User: This antibody Fv is designed against a phage protein. How does the starting design sit on it?

Target: MIFEQELKDKGFEIKDNQLYYEFSDFELLRARVSEWDCADGTKALKVSDLRLMNPMEEGMAHMMISYSLYFRDINKFYELLTLLGYKIR

Starting design: VH: QVQLQQSGPELVRPGVSVKISCKGSGYNFTFYDHHWVKQSHAKSLEWIGVFVTNKDLTNYNQKFKGRATMTVDKSSSTAYMELARLTSEDSAIYYCARFYADRLRGLYEFYWGQGTSVTVSS VL: DIVLTQSPASLAVSLGQRATISCRASESLSDEDYSYLNWFQQKPGQPPKLLISAASTRESGVPARFIGSGSGTDFSLNIHPVEEDDTAMYFCQQDNEYPLTFGGGTKLEIK

Predicted starting complex, target first:
């Protein structure tokens, strides 16, 4: 998976095409991720179904972004999260 | 209304290439991804890949990678799929499609072209 | 790749009876919010048509007699009562991961 180590270094977890980030015991960021080919032969990370959920409550996920987003530069993903009001270490 | 109009039937010899067109109308072509699907004589369906039109990104089924080439012409709102080194196993109906899912709103859109029959004969 | 196994490959059902089509996935297609499985109907000479999304959500214009159910790896499409217009091929399809994959199809015939 493209950017896997960079994401892990930032405190993300990747399992089964899912991306997780724990802000607290009650606030978990989750998204679907996959690797995509660019026309120029480089790779991009697809991020979709970006959700905020409370892991202590079943079925309480809040879909923040339902569209697919594509990142050739992982720092743009961190910038998006900052714009949404979240602090990534 | 959304329409995907595909090019006509192809009868070709083994070893050559075929290029199928898919003209989209009734929507903003560049806002939607375009998929290609093969349906063989046994009615089985195989996903070939998707072209993300506004980003020029692709994802190919590994089975077709290296033989299938998806392109778009944004100015004519037309998607293309070229399949190289054809064999008799490539005889099938080929569909273009506009697949879209918005799980937050529960909106699923699956629009298909009419299909293009490709026959590979020796 | 996620393999979808449909059964039966074909069935013949009397008018007004129940048709049951099974789709089993090689991996779970469900998370805590969604099931990533769709059902398509295909009549001769036509492209596939979406009937059911997210395992159980009927598309607009699809009669209530079409009922999708299941989660995880086991899914079914029930048609009751079966009508003459239901003669078609039926496919399950997953959008949980790439490549997108389809079941082998089930031919439904009305006796």
């Amino acid at each position: 998976m493209i950017f896997e180590q960079e994401l892990k270094d930032k405190g993300f977890e990747i399992k089964d095409n899912q991306l997780y980030y724990e802000f607290s015991d009650f606030e978990l960021l989750r998204a679907r991720v996959s690797e995509w080919d660019c026309a120029d032969g480089t790779k991009a990370l697809k991020v979709s179904d970006l959700r905020l959920m409370n892991p202590m409550e079943e079925g309480m996920a809040h879909m923040m972004i339902s569209y697919s987003l594509y990142f050739r530069d992982i720092n743009k993903f961190y910038e998006l999260l900052t714009l949404l009001g979240y602090k990534i270490r | 209304q959304v329409q995907l109009q595909q090019s006509g039937p192809e009868l070709v010899r083994p070893g050559v290439s075929v290029k199928i067109s898919c003209k989209g109308s009734g929507y903003n072509f560049t806002f939607y991804d375009h998929h290609w699907v093969k349906q063989s004589h046994a009615k089985s369906l195989e996903w070939i890949g998707v072209f993300v039109t506004n980003k020029d990104l692709t994802n190919y089924n590994q089975k077709f990678k290296g033989r299938a080439t998806m392109t778009v012409d944004k100015s004519s709102s037309t998607a293309y799929m070229e399949l190289a080194r054809l064999t008799s196993e490539d005889s099938a109906i080929y569909y273009c499609a506009r697949f879209y899912a918005d799980r937050l709103r529960g909106l699923y859109e699956f629009y298909w072209g009419q299909g293009t029959s490709v026959t590979v004969s020796s | 790749d996620i393999v979808l196994t449909q059964s039966p490959a074909s069935l013949a059902v009397s008018l007004g009876q129940r048709a049951t089509i099974s789709c089993r996935a090689s991996e779970s297609l469900s998370d805590e919010d969604y099931s990533y499985l769709n059902w398509f109907q295909q009549k001769p000479g036509q492209p596939p048509k979406l009937l059911i999304s997210a395992a159980s959500t009927r598309e607009s214009g699809v009669p209530a007699r079409f009922i999708g159910s299941g989660s995880g790896t086991d899914f079914s499409l029930n048609i009751h009562p079966v009508e003459e217009d239901d003669t078609a091929m039926y496919f399950c399809q997953q959008d949980n991961e790439y490549p997108l994959t389809f079941g082998g199809g089930t031919k439904l015939e009305i006796k």

Reply: The heavy-chain CDR-H2 loop lies against target Trp36 and Tyr70, while CDR-H3 reaches target Asp49, Met63 and Ser66. Acidic light-chain CDR-L1 residues face target Arg30 and Arg51, and CDR-L3 meets target Arg32 and Lys46. Numbering is sequential along each chain. All structures and effects here are computed predictions, and real binding may differ.

User: What happens with heavy-chain lysine 55 to leucine plus light-chain tyrosine 36 to lysine?

Reply: The design is predicted to bind more weakly. Lys55 rests against target Tyr70, while Tyr36 touches target Arg32 and hydrogen-bonds to target Arg51. The variant has no reliable placement. A lysine among those arginines may be repelled, but either swap could be responsible.

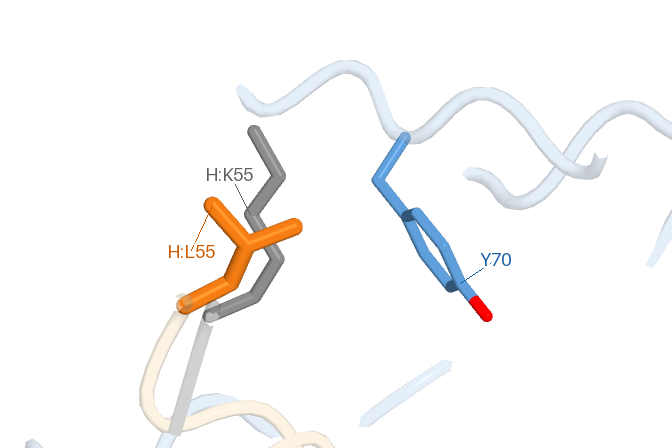
Heavy-chain lysine 55 to leucine beside target Tyr70, with the old side chain gray, the new one orange and the target blue. Here and below, any dashes link polar atoms that lie close in one sampled model; a bond that most other predictions lack is treated as absent in the text.

User: And heavy-chain aspartate 56 to glutamate with leucine 57 to phenylalanine?

Reply: The modelled interface deteriorates. Asp56 makes a backbone hydrogen bond with target Ala39, and Leu57 nestles against target Cys38 and Tyr70. A ring may fit poorly there, though the new pose is too uncertain to tell.

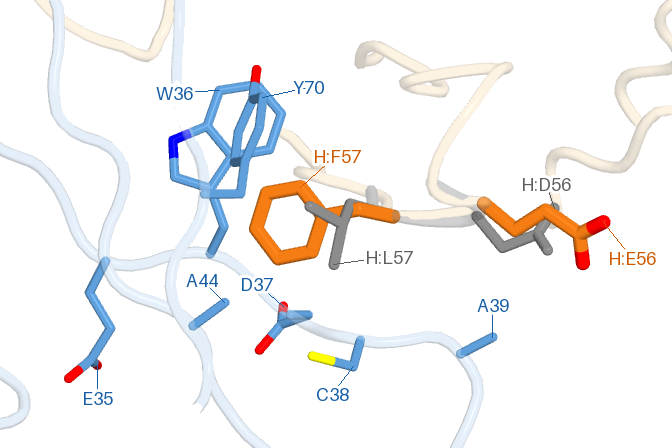
Heavy-chain aspartate 56 to glutamate and leucine 57 to phenylalanine, overlaid on the earlier pose near target Cys38, Ala39 and Tyr70.

User: Light-chain glutamate 97 to arginine?

Reply: This is a poorer predicted binder. Glu97 hydrogen-bonds to target Asn17, whereas the arginine design finds no convincing pose. Adding positive charge near the target's basic patch is a plausible cause.

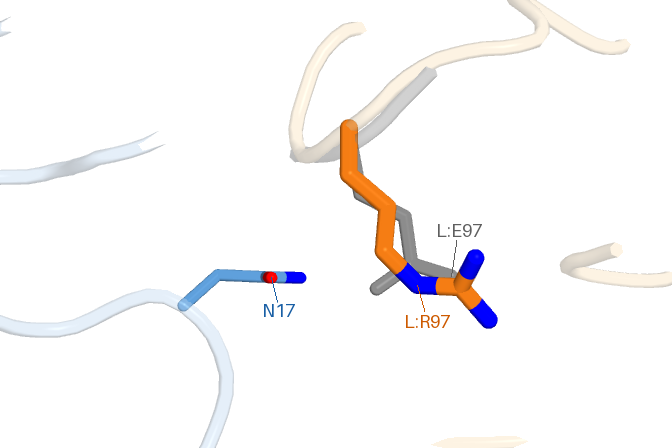
Light-chain glutamate 97 to arginine, overlaid on the earlier pose beside target Asn17.

User: What about heavy-chain arginine 103 to serine?

Reply: The swap is predicted to destabilize the complex. Arg103 forms a salt bridge with target Asp49, which short, neutral serine cannot reproduce. That loss may explain why the docking becomes uncertain.

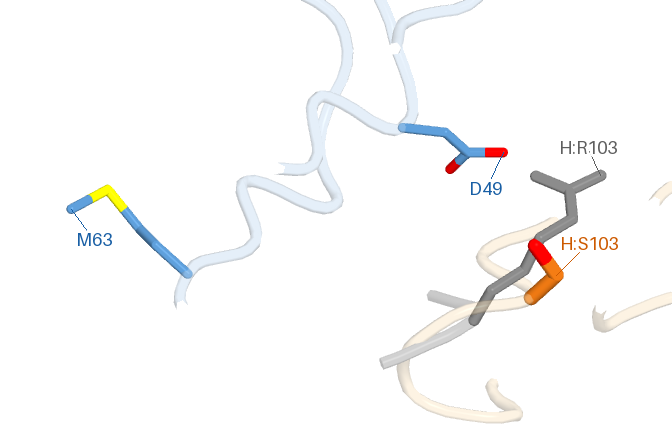
Heavy-chain arginine 103 to serine near target Asp49 and Met63.

User: Heavy-chain glutamate 109 to aspartate with light-chain asparagine 96 to aspartate?

Reply: Predicted binding is weaker, with no dependable pose. Glu109 has no lasting target contact, while Asn96 hydrogen-bonds to target Arg32. Aspartate might seem a natural partner for arginine, so the contacts leave this result unexplained.

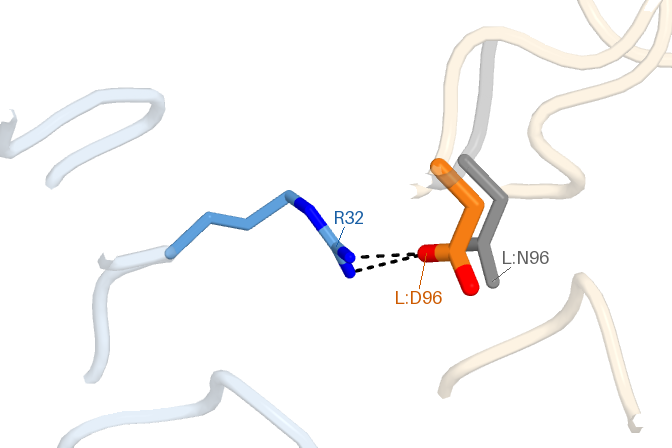
Light-chain asparagine 96 to aspartate beside target Arg32.

User: Heavy-chain lysine 55 to glutamate with threonine 58 to phenylalanine?

Reply: The modelled interface improves greatly, and this design becomes the parent sequence. Glu55 keeps the contact with target Tyr70 and adds a salt bridge and backbone hydrogen bond to target Arg72. Phe58 retains the backbone bond with target Asp37 while spreading over target Asp37, Cys38 and Ala39. Heavy-chain Leu57 also gains target Trp36 and Ala44. Complementary charge and extra buried surface may both contribute.

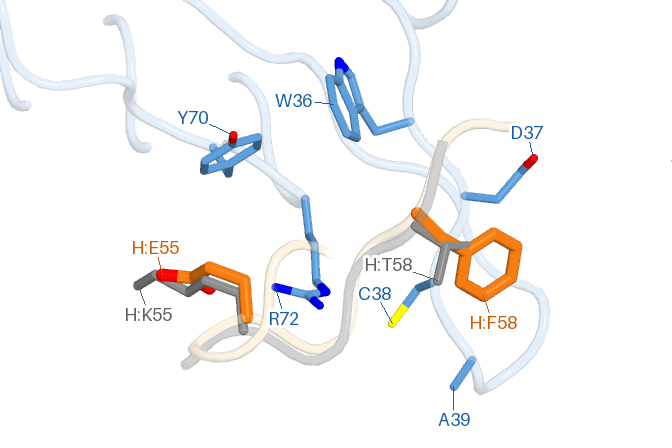
Heavy-chain lysine 55 to glutamate and threonine 58 to phenylalanine near target Asp37, Cys38, Ala39, Tyr70 and Arg72.

User: Light-chain tyrosine 36 to asparagine?

Reply: Predicted binding is essentially unchanged, so the parent sequence stays. Tyr36 leans on target Arg32, which the smaller asparagine only grazes. Light-chain Asp31 loses its salt bridge to target Arg30, while heavy-chain Arg103 settles against target Asp49. The ring appears dispensable here.

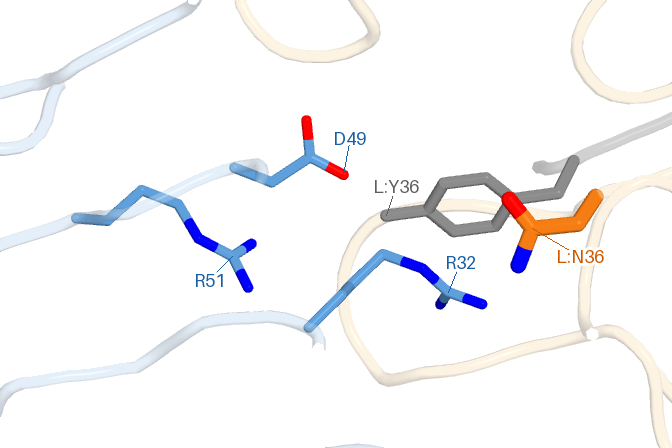
Light-chain tyrosine 36 to asparagine near target Arg32, Asp49 and Arg51.

User: Heavy-chain leucine 57 to histidine?

Reply: This design is predicted to bind far more weakly and has no trustworthy pose. Leu57 fills a largely hydrophobic niche formed by target Trp36, Cys38, Ala44, Tyr70 and Arg72. A flat, polar ring probably suits it badly, and the earlier phenylalanine result is consistent with a preference for leucine's shape.

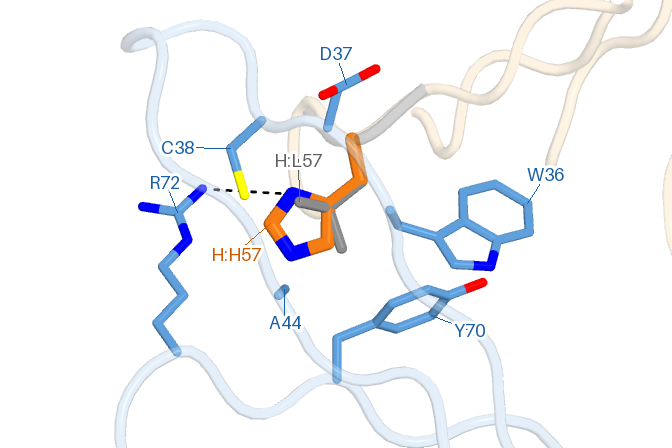
Heavy-chain leucine 57 to histidine among target Trp36, Cys38, Ala44, Tyr70 and Arg72.

User: Heavy-chain phenylalanine 99 to leucine plus light-chain glutamate 32 to proline?

Reply: Together they are predicted to stabilize the complex, and both enter the parent sequence. Neither residue at heavy-chain 99 holds a steady target contact. Pro32 trades glutamate's salt bridge with target Arg30 for nonpolar contact with target Met53, Gly59 and Ala61. Light-chain Asp33 also loses target Arg30, but light-chain Asp31 gains a bridge to target Arg32. Proline may stiffen the loop usefully, although Leu99 could help indirectly.

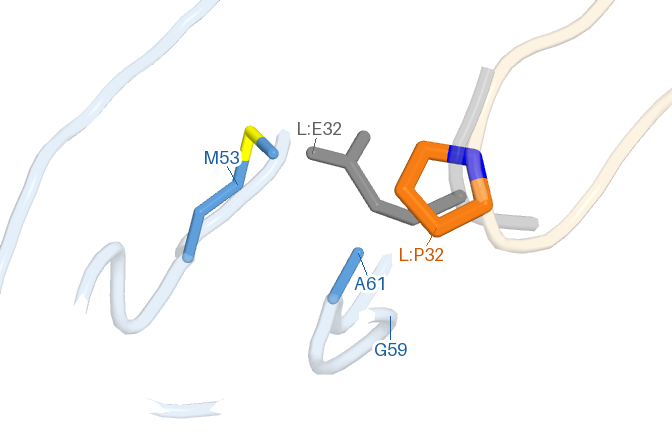
Light-chain glutamate 32 to proline near target Met53, Gly59 and Ala61, with the old binder overlaid on the new pose.

User: Heavy-chain glutamate 55 to glutamine with light-chain tyrosine 98 to phenylalanine?

Reply: The result is a much poorer predicted binder. Gln55 still hydrogen-bonds to target Arg72 but loses the salt bridge and the contact with target Tyr70. Phe98 stays against target Trp36 but lacks the hydroxyl that bonds to target Lys46. Either polar loss could matter.

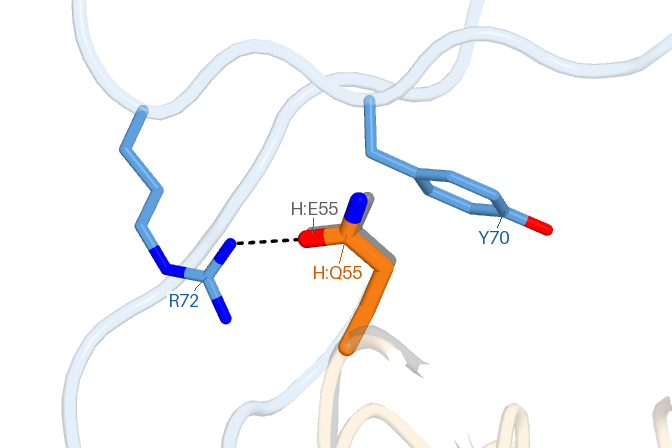
Heavy-chain glutamate 55 to glutamine beside target Tyr70 and Arg72.

User: Light-chain aspartate 31 to arginine and asparagine 96 to arginine?

Reply: The modelled interface deteriorates sharply. Asp31 bridges target Arg30, Arg32 and Arg51, whereas Arg31 puts positive charge beside the first two. Arg96 keeps only the backbone hydrogen bond to target Arg32, and heavy-chain Arg103 loses its bridge to target Asp49. Repulsion is a likely cause, though the swaps' shares are unknown.

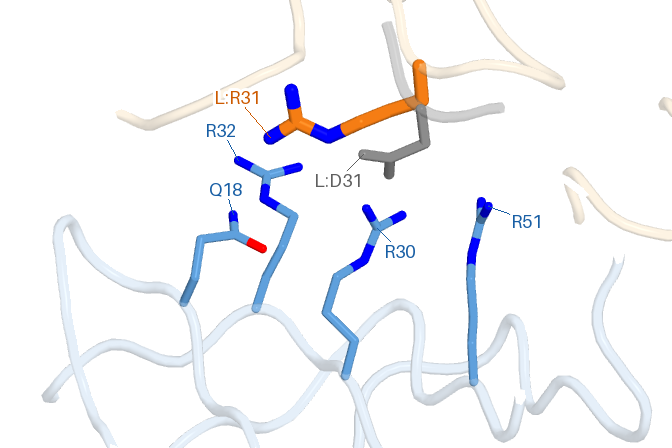
Light-chain aspartate 31 to arginine near target Arg30, Arg32 and Arg51.

User: Heavy-chain aspartate 33 to asparagine with arginine 103 to lysine?

Reply: Much weaker binding is predicted. Heavy-chain 33 only brushes target Tyr70 either way. Lys103 preserves arginine's salt bridge to target Asp49 and contact with target Met63, and even adds a backbone bond to target Ser66. These contacts do not account for the drop.

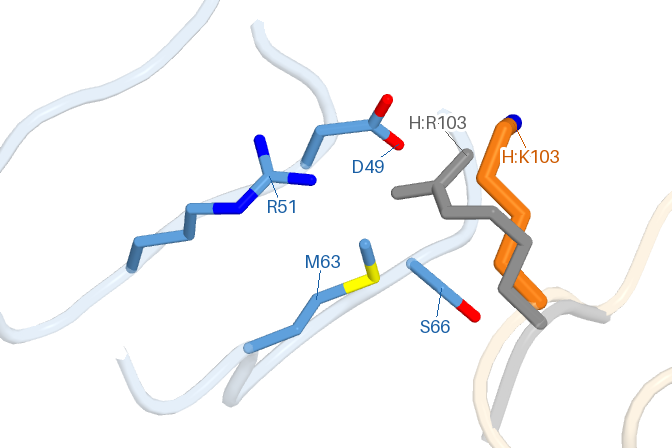
Heavy-chain arginine 103 to lysine near target Asp49, Met63 and Ser66.

User: Heavy-chain asparagine 59 to aspartate?

Reply: It is predicted to destabilize the complex. Both side chains lie against target Trp36, but light-chain Tyr98 loses its bond to target Lys46, and heavy-chain Leu57 loses target Arg72. This spot may prefer a neutral amide to a charge.

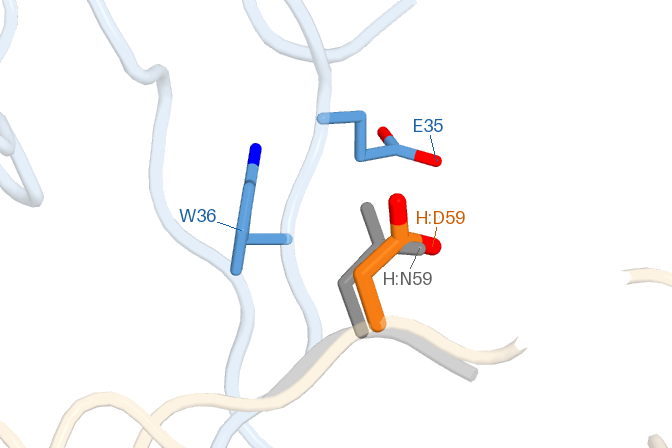
Heavy-chain asparagine 59 to aspartate beside target Glu35 and Trp36.

User: Heavy-chain valine 52 to methionine?

Reply: This is a far poorer predicted binder. Methionine touches target Trp36 and Tyr70 as valine does, but the pose shifts. Heavy-chain Glu55 loses target Tyr70 and its bridge to target Arg72, and heavy-chain Leu57 leaves target Trp36, despite new contacts elsewhere. The longer side chain probably wedges the loop out of position.

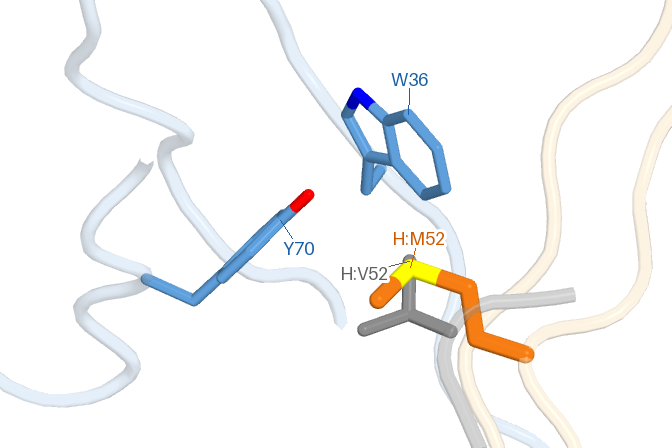
Heavy-chain valine 52 to methionine against target Trp36 and Tyr70.

User: Heavy-chain valine 50 to alanine?

Reply: The design is predicted to bind more tightly and becomes the parent sequence. Alanine keeps valine's contact with target Trp36. Heavy-chain Asn59 gains a hydrogen bond to the backbone of target Glu35, light-chain Asn96 bonds to target Asn17, and light-chain Tyr98 reaches target Ser34. Less bulk seems to let the neighbors settle closer.

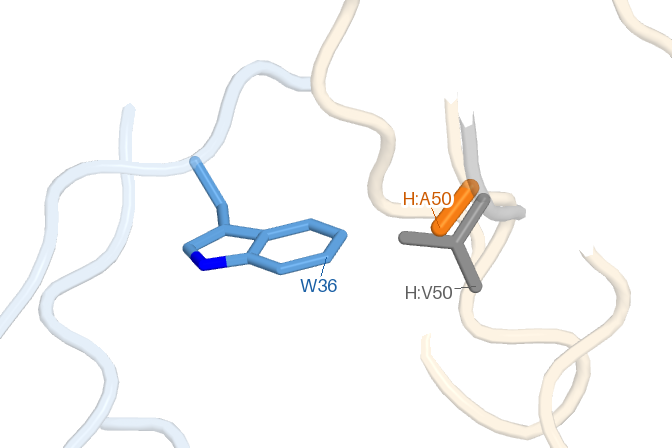
Heavy-chain valine 50 to alanine beside target Trp36.

User: Heavy-chain asparagine 59 to leucine with arginine 103 to asparagine?

Reply: The pair is predicted to destabilize the complex severely, leaving no credible pose. Leucine cannot supply Asn59's hydrogen bond to target Glu35, and asparagine cannot replace Arg103's salt bridge to target Asp49. Either loss could be decisive.

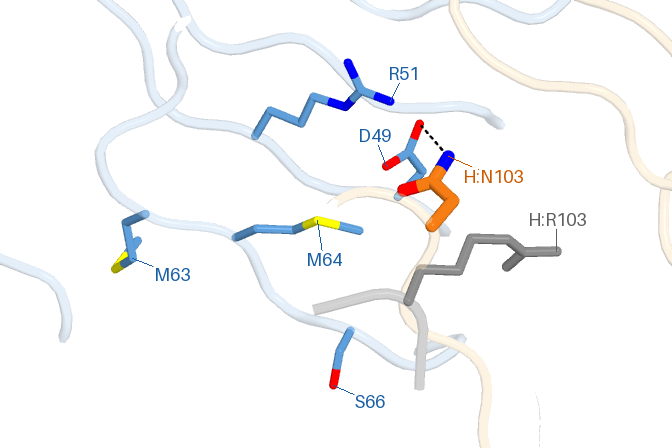
Heavy-chain arginine 103 to asparagine near target Asp49, Met63 and Ser66.

User: Which design comes out best overall?

Reply: The one carrying heavy-chain Ala50, Glu55, Phe58 and Leu99 with light-chain Pro32. It has a confidently modelled interface and is a far better predicted binder than the start.

Its sequence: VH: QVQLQQSGPELVRPGVSVKISCKGSGYNFTFYDHHWVKQSHAKSLEWIGAFVTNEDLFNYNQKFKGRATMTVDKSSSTAYMELARLTSEDSAIYYCARLYADRLRGLYEFYWGQGTSVTVSS VL: DIVLTQSPASLAVSLGQRATISCRASESLSDPDYSYLNWFQQKPGQPPKLLISAASTRESGVPARFIGSGSGTDFSLNIHPVEEDDTAMYFCQQDNEYPLTFGGGTKLEIK

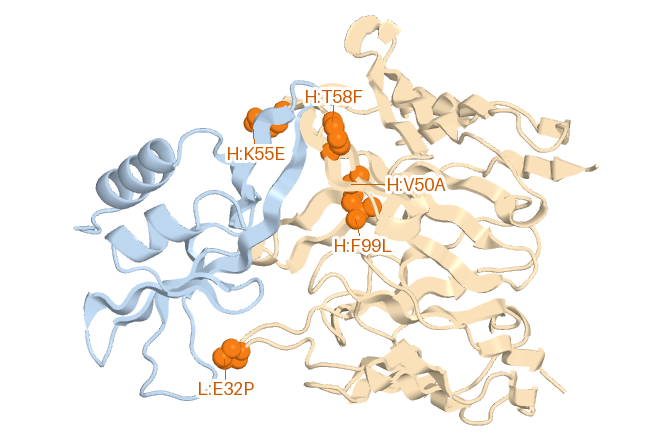
The whole final complex, with the target pale blue, the binder pale orange and the changed side chains as orange spheres.

User: So what does this target want from a binder?

Reply: The predictions favor a snug CDR-H2 around target Trp36 and Tyr70, with small heavy-chain Ala50, compact Val52, aliphatic Leu57 and neutral, polar Asn59. Heavy-chain Glu55 facing target Arg72 and Phe58 covering target Asp37 to Ala39 are favored as a pair. Heavy-chain Arg103 is the preferred partner for target Asp49.

On the light chain, they favor acidic Asp31 at the target's arginine cluster, Asn96 at target Arg32, and Tyr98 with its hydroxyl toward target Lys46. Pro32 near target Gly59 also fares well. Evidence for these comes from paired swaps and is less certain. Light-chain 36 tolerates asparagine.

The predictions argue against extra bulk at heavy-chain 50 or 52, rings at heavy-chain 57, an acid at heavy-chain 59, replacing heavy-chain Arg103, and new positive charge in the light-chain loops facing the target's arginines.